# Side-chain replacements at the interface of an antibody Fv and a toxin

The target was a toxin, or possibly one domain of it: MDEFEFDEAKSQANLDKHGINFVAAQGLWKDPCLLEIRAKSEGEPRFLLIGKIGEKHWSAVVTYREACIRLISVRRSRKKEIELYES

The starting binder was an antibody Fv: VH: QVQLVQSGAEVKKPGSSVKVSCKASGYNVYDYPISWVRQAPGQGLEYLGIILAEMGLDNYNEKFKGRVTITADKSTSTAYMELSSLRSEDTAVYYCARTGLDDENGGKYSEVWGQGTMVTVSS VL: DVVMTQSPLSLPVTLGQPASISCRSSQSFVTSNGEILLYWFQQRPGQSPRRLIYKVSNRFSGVPDRFSGSGSGTDFTLKISRVEAEDVGVYYCMQRYGSERTFGQGTKLEIK

The predicted pose of the binder on its target:
Amino acid sequence: MDEFEFDEAKSQANLDKHGINFVAAQGLWKDPCLLEIRAKSEGEPRFLLIGKIGEKHWSAVVTYREACIRLISVRRSRKKEIELYES
Amino acid sequence: QVQLVQSGAEVKKPGSSVKVSCKASGYNVYDYPISWVRQAPGQGLEYLGIILAEMGLDNYNEKFKGRVTITADKSTSTAYMELSSLRSEDTAVYYCARTGLDDENGGKYSEVWGQGTMVTVSS
Amino acid sequence: DVVMTQSPLSLPVTLGQPASISCRSSQSFVTSNGEILLYWFQQRPGQSPRRLIYKVSNRFSGVPDRFSGSGSGTDFTLKISRVEAEDVGVYYCMQRYGSERTFGQGTKLEIK
């Protein structure tokens, strides 16, 4: 079973800014249609994950560290990201 | 009116590469997701991948990862699919398509397919 | 790997009669809100594919109401209540899961 890790201060900031903390955002991994895209980045590889929690689409930025998924940010998906997910 | 017009048929040798173009009119293909699907003669459909070039996002069928590259050129409103290390089993009609779904609009969405491009790989 | 299996592979039908096409998935994929991303496509002779049904049972805009989809779990059905001459072609189911999209092998509908 994969485990999640994250900065608690960043999780709270994400809740304040985007309406979801990184604990609730783990619900994205219950979406069997979760879409993973390698994001262009320097250094450590980052991934954009687009999926649904309930009726809403969310976009998360993560990195992978061995068996752990590190959550970096989560926001509501943009319209074109939704179109990509639903294509 | 929205259209996707693809480049003409190609005949290729095994081990070479092919690059199929897909020009959009009525909108710019760079700004929206576009996918590629193929169909071998007498066979079913097979998904290759999708890009949203404006945001630098792509996703490829794992079967083709490392051999397929999908790109788009904003200035010409043209998408491209390049398949390398061709084999005889890559002989197929290749389609580009915009097939997005917007649940908030009750599934109403413009669907557009290119006319298809026959790629034949033979020795 | 997920396999989508259609039956029958060939379906001769009399005009005006119903038709039923089955699609079975080797695995079940249900979203957190209970949706299954199962689609039906139609390809008429000499034409590009077009979409008929999304999320099991929802018709795309412009699809006649004689087409209906149903199913759950791993078993899905496309029905045509009254086959018309324009319905000739090959029908594909497709299931989306994760980053993958897998089509069935197709069902060729013909007028007998």

Numbering is sequential along each chain rather than by an antibody scheme. Binder residues carry the label VH or VL, and all others belong to the toxin. Every structure and binding outcome described here was predicted, and none was measured.

The site comprised a toxin helix from K79 to E86, the terminal S87, and neighboring loops and strands. VH lay against the helix and a hydrophobic patch formed by I37, L48 and L84. VL met the loop at P32 and C33, the stretch from K52 to E55, and the end of the helix. Each design was made from, and compared with, the best one so far, called the parent.

## VL CDR3 and the toxin backbone

The first design replaced S with N at position 99 of VL, and predicted affinity rose. The serine had only grazed toxin L34, L35 and E36, whereas the asparagine formed a hydrogen bond to the E36 backbone. Its longer amide side chain probably reached a partner that the hydroxyl could not. Nearby, VL R96 took over contact with L35 from VH N59. This design became the parent.

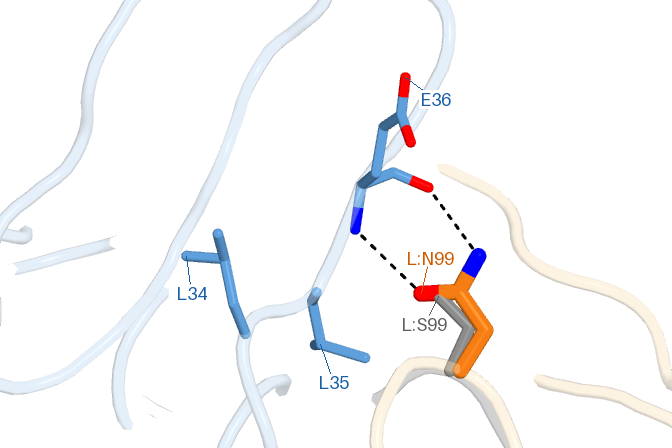
VL S to N at position 99, with the old side chain in gray, the new one in orange and toxin L34, L35 and E36 in blue. The close-ups each come from a single predicted structure, whose polar contacts are dashed; only those that persist from model to model count as bonds in the text.

Two VL replacements, R to E at position 96 and R to S at position 101, were together strongly disfavored by the calculation. VL R96 had bonded to the backbone of C33 and Y85 while resting against L35 and Y85, and VL R101 had bonded to the S87 backbone. The variant could not be placed reliably on the toxin. Loss of hydrogen bond donors suited to backbone carbonyls was a plausible cause, although neither replacement was isolated.

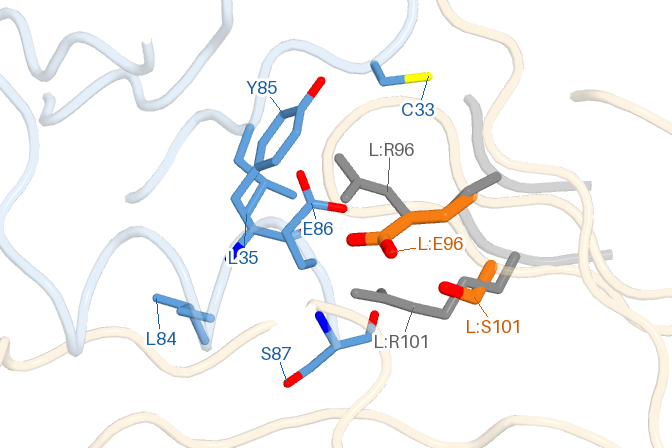
VL R to E at position 96 and R to S at position 101, laid onto the parent's pose beside toxin C33, L35, Y85 and S87.

## VH CDR2 and the hydrophobic patch

With L to Q at position 57 of VH, predicted affinity fell sharply. The leucine had nestled against toxin I37, L48 and L84. Glutamine still reached I37 and L84 but lost L48, and VL R96 separated from L35. A polar amide among these aliphatic side chains probably paid for shedding water without receiving hydrogen bonds in return.

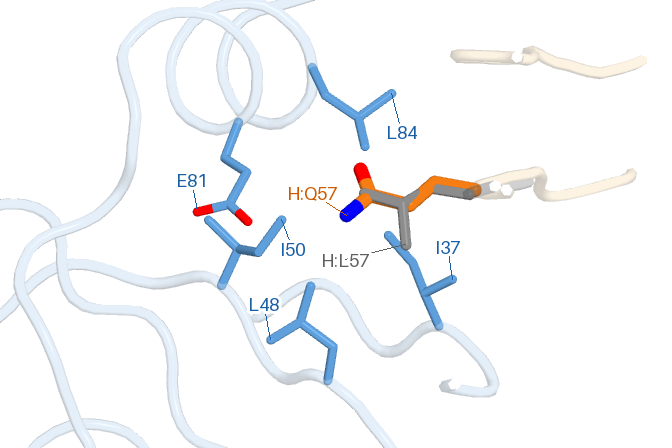
VH L to Q at position 57, with toxin I37, L48 and L84.

## VL and the loops at G54 and P32

Changing N to R at position 33 of VL was disfavored by the calculation. The asparagine had hydrogen-bonded to toxin E55 and the G54 backbone. Arginine lay along both residues and made a salt bridge with E55, but gave up the backbone bond. VL K55 also lost its bridge to E86, and VL R96 its contact with L35. The added positive charge may have been poorly placed so near toxin K52.

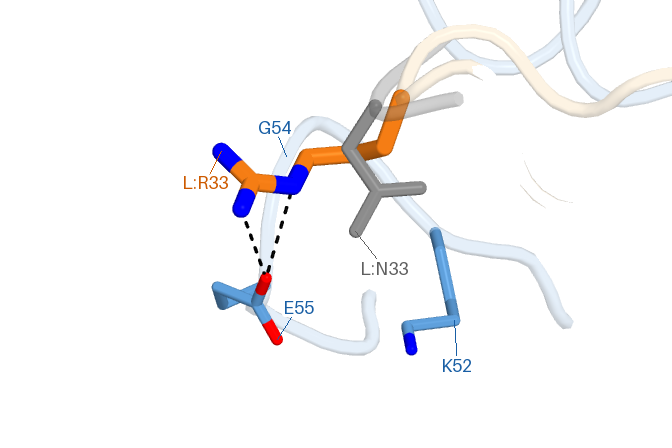
VL N to R at position 33, with toxin K52, G54 and E55.

The next design combined Y to I at position 97 with G to L at position 98, both in VL, and predicted affinity fell. Either residue at VL 97 merely skimmed P32 and C33. VL L98 kept the glycine's main-chain hydrogen bond with P32 and added packing there, while VH L101 gained contact with E83. These contacts did not explain the decline.

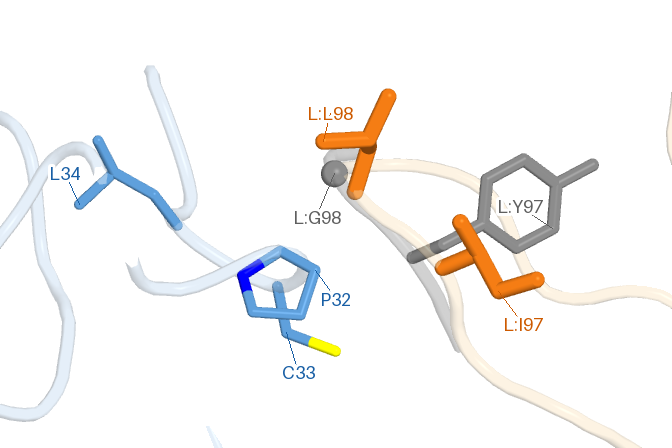
VL Y to I at position 97 and G to L at position 98, with toxin P32, C33 and L34.

Pairing R to K at position 96 with G to I at position 98 in VL lowered predicted affinity. The lysine bonded to the backbone of Y85 and E86, but lacked the arginine's bond to C33 and its packing against L35 and Y85. VL I98 preserved the main-chain bond with P32, while VH L101 and VL K55 lost their interactions with E86. Lysine may have been unable to span loop and helix as the broad guanidinium group did, although the isoleucine could also have contributed.

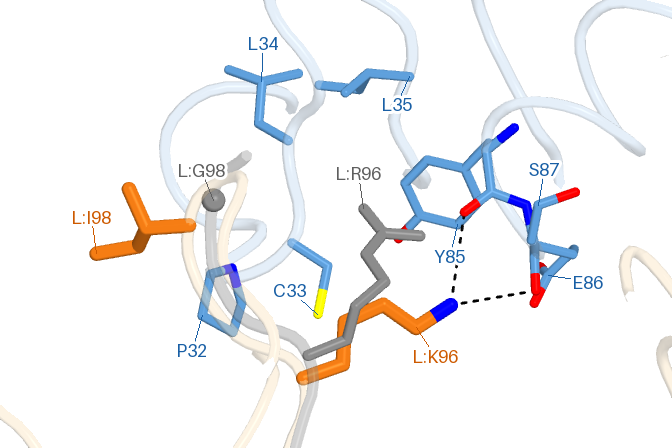
VL R to K at position 96 and G to I at position 98, with toxin P32, C33, L35, Y85 and E86.

## The charged surfaces at the helix and K52

In VH, L to H at position 101 was disfavored by the calculation. Histidine rested against toxin E86 as leucine had, and VH N59 gained a bond to the E36 backbone. However, the salt bridges from VH R98 to E83 and from VL K55 to E86 disappeared, as did the contact of VH Y32 with K80. The polar, rigid ring may have unsettled the fit along the helix.

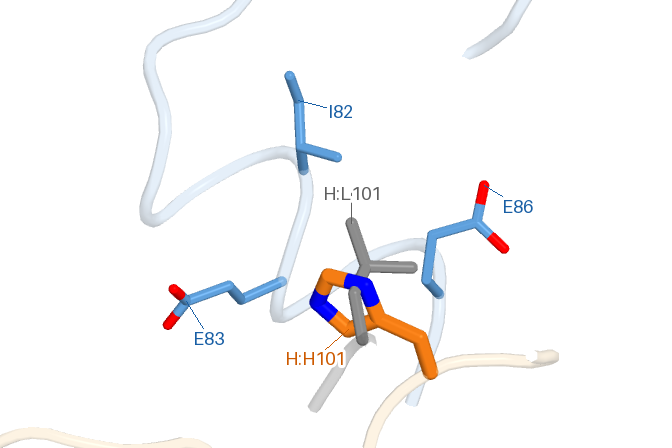
VH L to H at position 101, with toxin I82, E83 and E86.

Changing N to D at position 33 of VL was favored by the calculation. Aspartate exchanged the hydrogen bonds to G54 and E55 for a salt bridge with toxin K52, while remaining against both former partners. Elsewhere, VH D103 paired with K79, VH L101 met E83 and VL T31 met C33, although VL R96 left L35. Taken with the arginine result, this suggested that complementing K52 mattered more than complementing E55. The aspartate joined VL N99 in the parent.

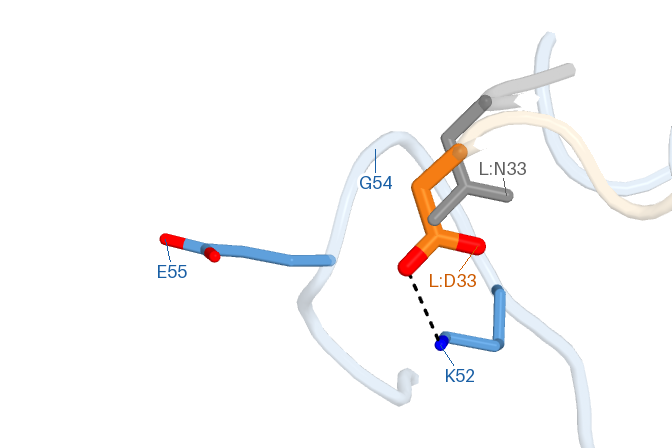
VL N to D at position 33, with toxin K52, G54 and E55.

With Y to R at position 32 of VH, predicted affinity fell. The tyrosine had leaned on toxin K80, whereas arginine turned to E83 and formed a salt bridge. VH E54 and VH N59 gained contacts, but VH D103 lost its bridge to K79 and the VH T99 backbone its bond to S87. The new ion pair apparently did not repay the rearrangement around it.

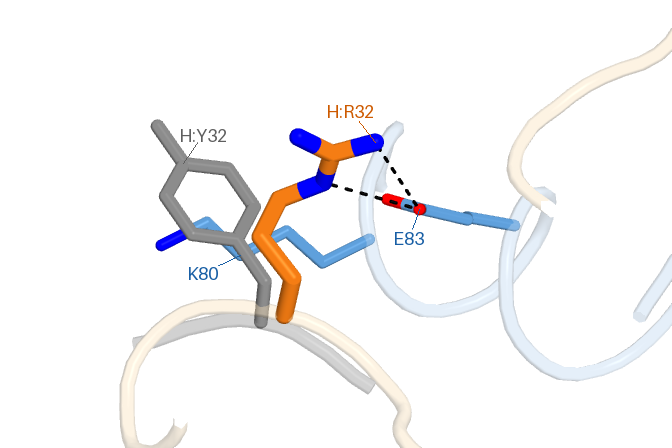
VH Y to R at position 32, with toxin K80 and E83.

A design carrying D to Y at position 33 and N to D at position 99, both in VL, was heavily disfavored by the calculation. Tyrosine touched K52 and G54 but could not supply the salt bridge. VL D99, lacking an amide donor, lost the bond to the E36 backbone and only brushed L34 and L35. VH contacts with I82, E83 and S87 also lapsed. Both replacements removed polar interactions, and their shares of the decline could not be separated.

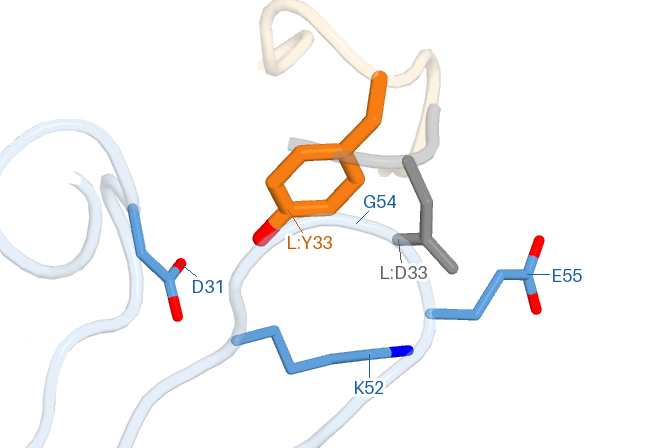
VL D to Y at position 33, with toxin K52, G54 and E55.

## The helix face and the toxin terminus

Combining D to Y at position 31 of VH with R to A at position 101 of VL lowered predicted affinity. VH Y31 retained the main-chain bond to K80. VL R101 had bonded to the backbone of L84 and S87 in this parent, whereas alanine made no lasting contact. VH contacts with K80, I82 and S87 were also lost. Removing the long VL side chain was the more visible change, but a cost from the tyrosine could not be excluded.

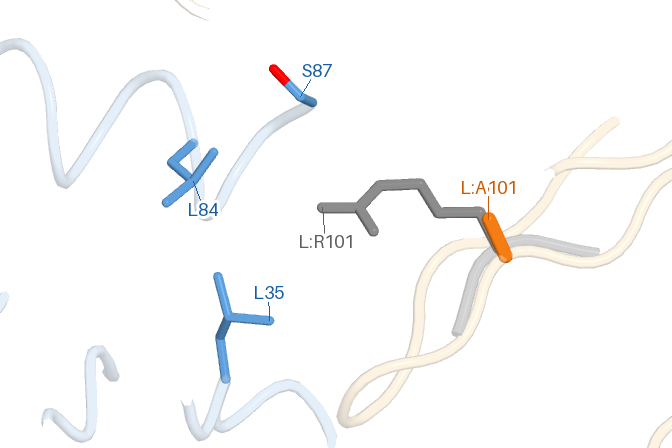
VL R to A at position 101, with toxin L35, L84 and S87.

Two VH replacements, P to V at position 33 and G to V at position 100, together raised predicted affinity. VH V33 covered E83 and L84 as proline had, and VH V100, like the glycine, scarcely met the toxin. The gains lay nearby, where the VH L101 backbone bonded to K79 and E83 and VH Y109 settled against E83. Meanwhile, VH Y32 lost K80, VH T99 lost S87 and VH L101 lost I82. The pair seemed to have reseated VH CDR3 on the helix, and both valines were carried forward.

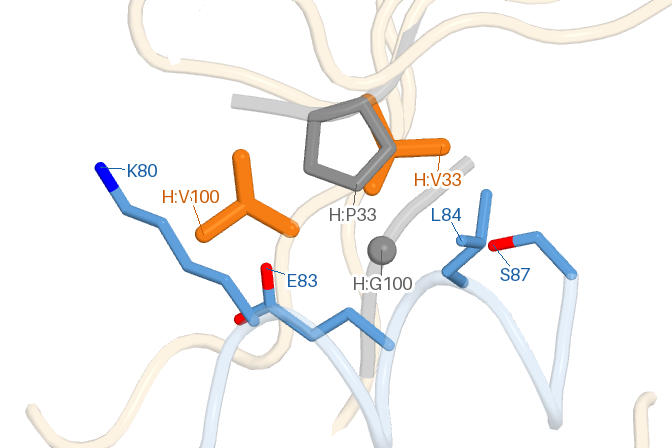
VH P to V at position 33 and G to V at position 100, with toxin K80, E83, L84 and S87.

## The rim of VH CDR2

Changing M to E at position 55 of VH left predicted affinity about the same. Methionine had lain against toxin E81, while glutamate formed a salt bridge with R78 but sat close to the like charge of E81. Attraction and repulsion may have cancelled, and the parent was retained.

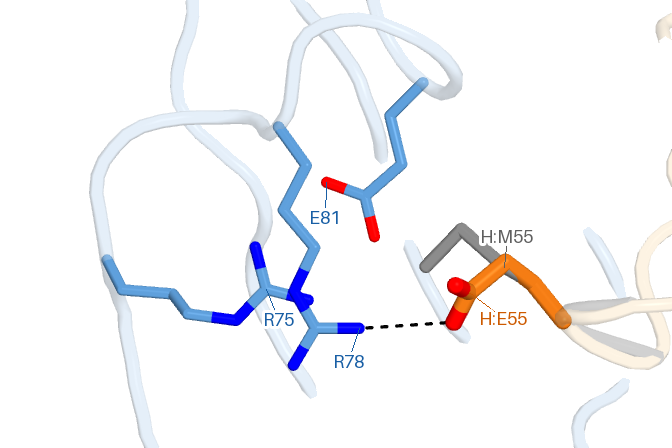
VH M to E at position 55, with toxin R75, R78 and E81.

The replacement D to E at position 58 of VH was neither favored nor disfavored by the calculation. Aspartate had made only glancing contact with I37, and glutamate did little more at I37 and K40. Lengthening a peripheral side chain of the same charge appeared to matter little, and the change was not kept.

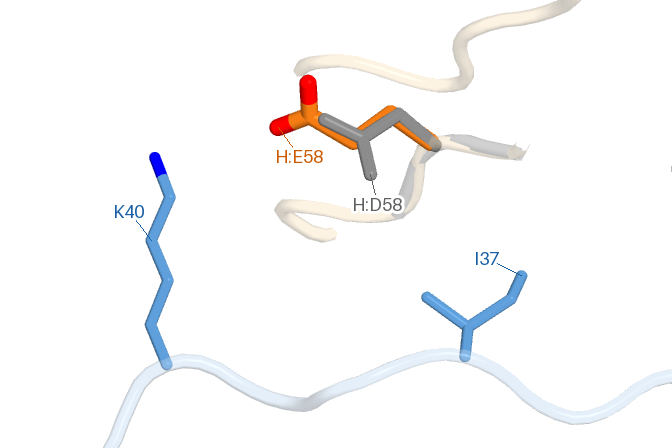
VH D to E at position 58, with toxin I37 and K40.

## The CDR3 loops at S87, E83 and P32

With R to Y at position 101 of VL, predicted affinity was essentially unchanged. The arginine's bond to the S87 backbone gave way to a faint contact with that residue, so this bond appeared dispensable. Since the disfavored pairs had placed serine or alanine here, bulk may have counted for more than charge, though their accompanying replacements could equally have been responsible. The parent kept its arginine.

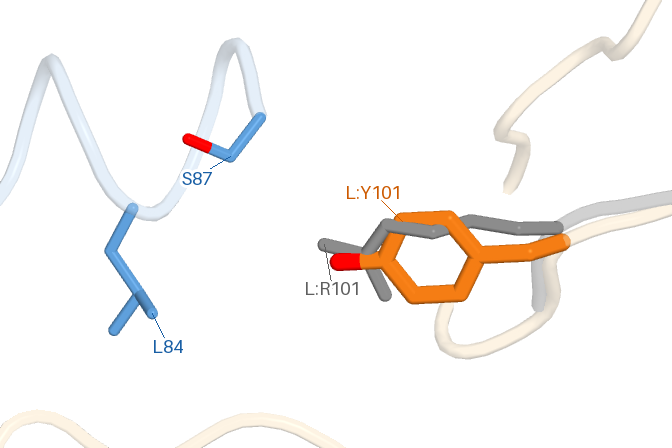
VL R to Y at position 101, with toxin L84 and S87.

A design joining V to S at position 100 of VH with G to R at position 98 of VL came out level with the parent in the calculation. Serine, like valine, hardly reached E83. Arginine kept the main-chain bond with P32 and added packing against it. Unless the effects offset each other, neither VH V100 nor VL G98 was essential. Neither replacement was adopted.

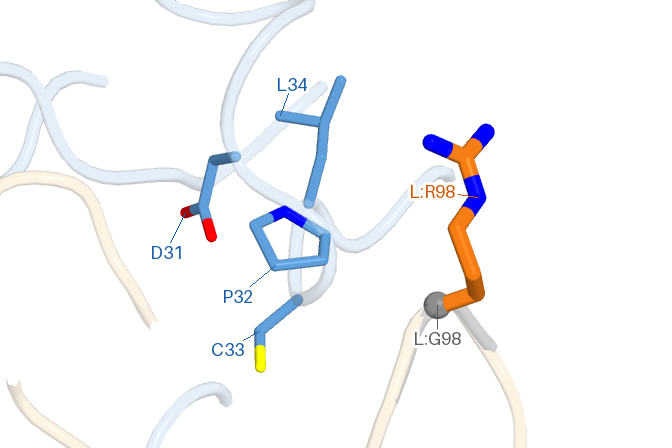
VL G to R at position 98, with toxin D31, P32, C33 and L34.

## The interface as a whole

The best design was strongly favored over the start by the calculation. It carried P to V at position 33 and G to V at position 100 in VH, with N to D at position 33 and S to N at position 99 in VL. Its interface was predicted with confidence.

Its sequence was: VH: QVQLVQSGAEVKKPGSSVKVSCKASGYNVYDYVISWVRQAPGQGLEYLGIILAEMGLDNYNEKFKGRVTITADKSTSTAYMELSSLRSEDTAVYYCARTVLDDENGGKYSEVWGQGTMVTVSS VL: DVVMTQSPLSLPVTLGQPASISCRSSQSFVTSDGEILLYWFQQRPGQSPRRLIYKVSNRFSGVPDRFSGSGSGTDFTLKISRVEAEDVGVYYCMQRYGNERTFGQGTKLEIK

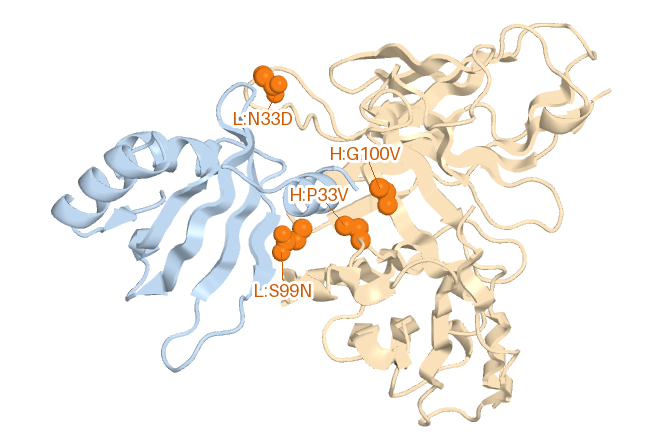
The whole final complex, with the toxin in pale blue, the Fv in pale orange and side chains that differ from the start as orange spheres.

Against this toxin, the predictions favored hydrophobic packing at I37, L48 and L84, supplied by VH L57 with VH I50 and VH V33 alongside. They also favored hydrogen bond donors facing exposed toxin backbone, notably VL N99 at E36 and VL R96 between C33 and Y85. At VL 33, they preferred a short acidic side chain able to pair with K52. Along the helix, the valines at VH 33 and 100 were favored as a pair, with VH L101 bonding through its backbone and VH E54, VH D103 and VL K55 complementing K80, K79 and E86, respectively.

The calculation tolerated glutamate at VH 55 or 58 and tyrosine at VL 101. It disfavored glutamine in the hydrophobic patch, histidine at VH 101, and every combination that removed VL R96 or VL N99 or left a small residue at VL 101. Arginine was also disfavored at VL 33 and VH 32 despite forming salt bridges, which suggested that a new ion pair raised predicted affinity only where it suited the surrounding charges and contacts.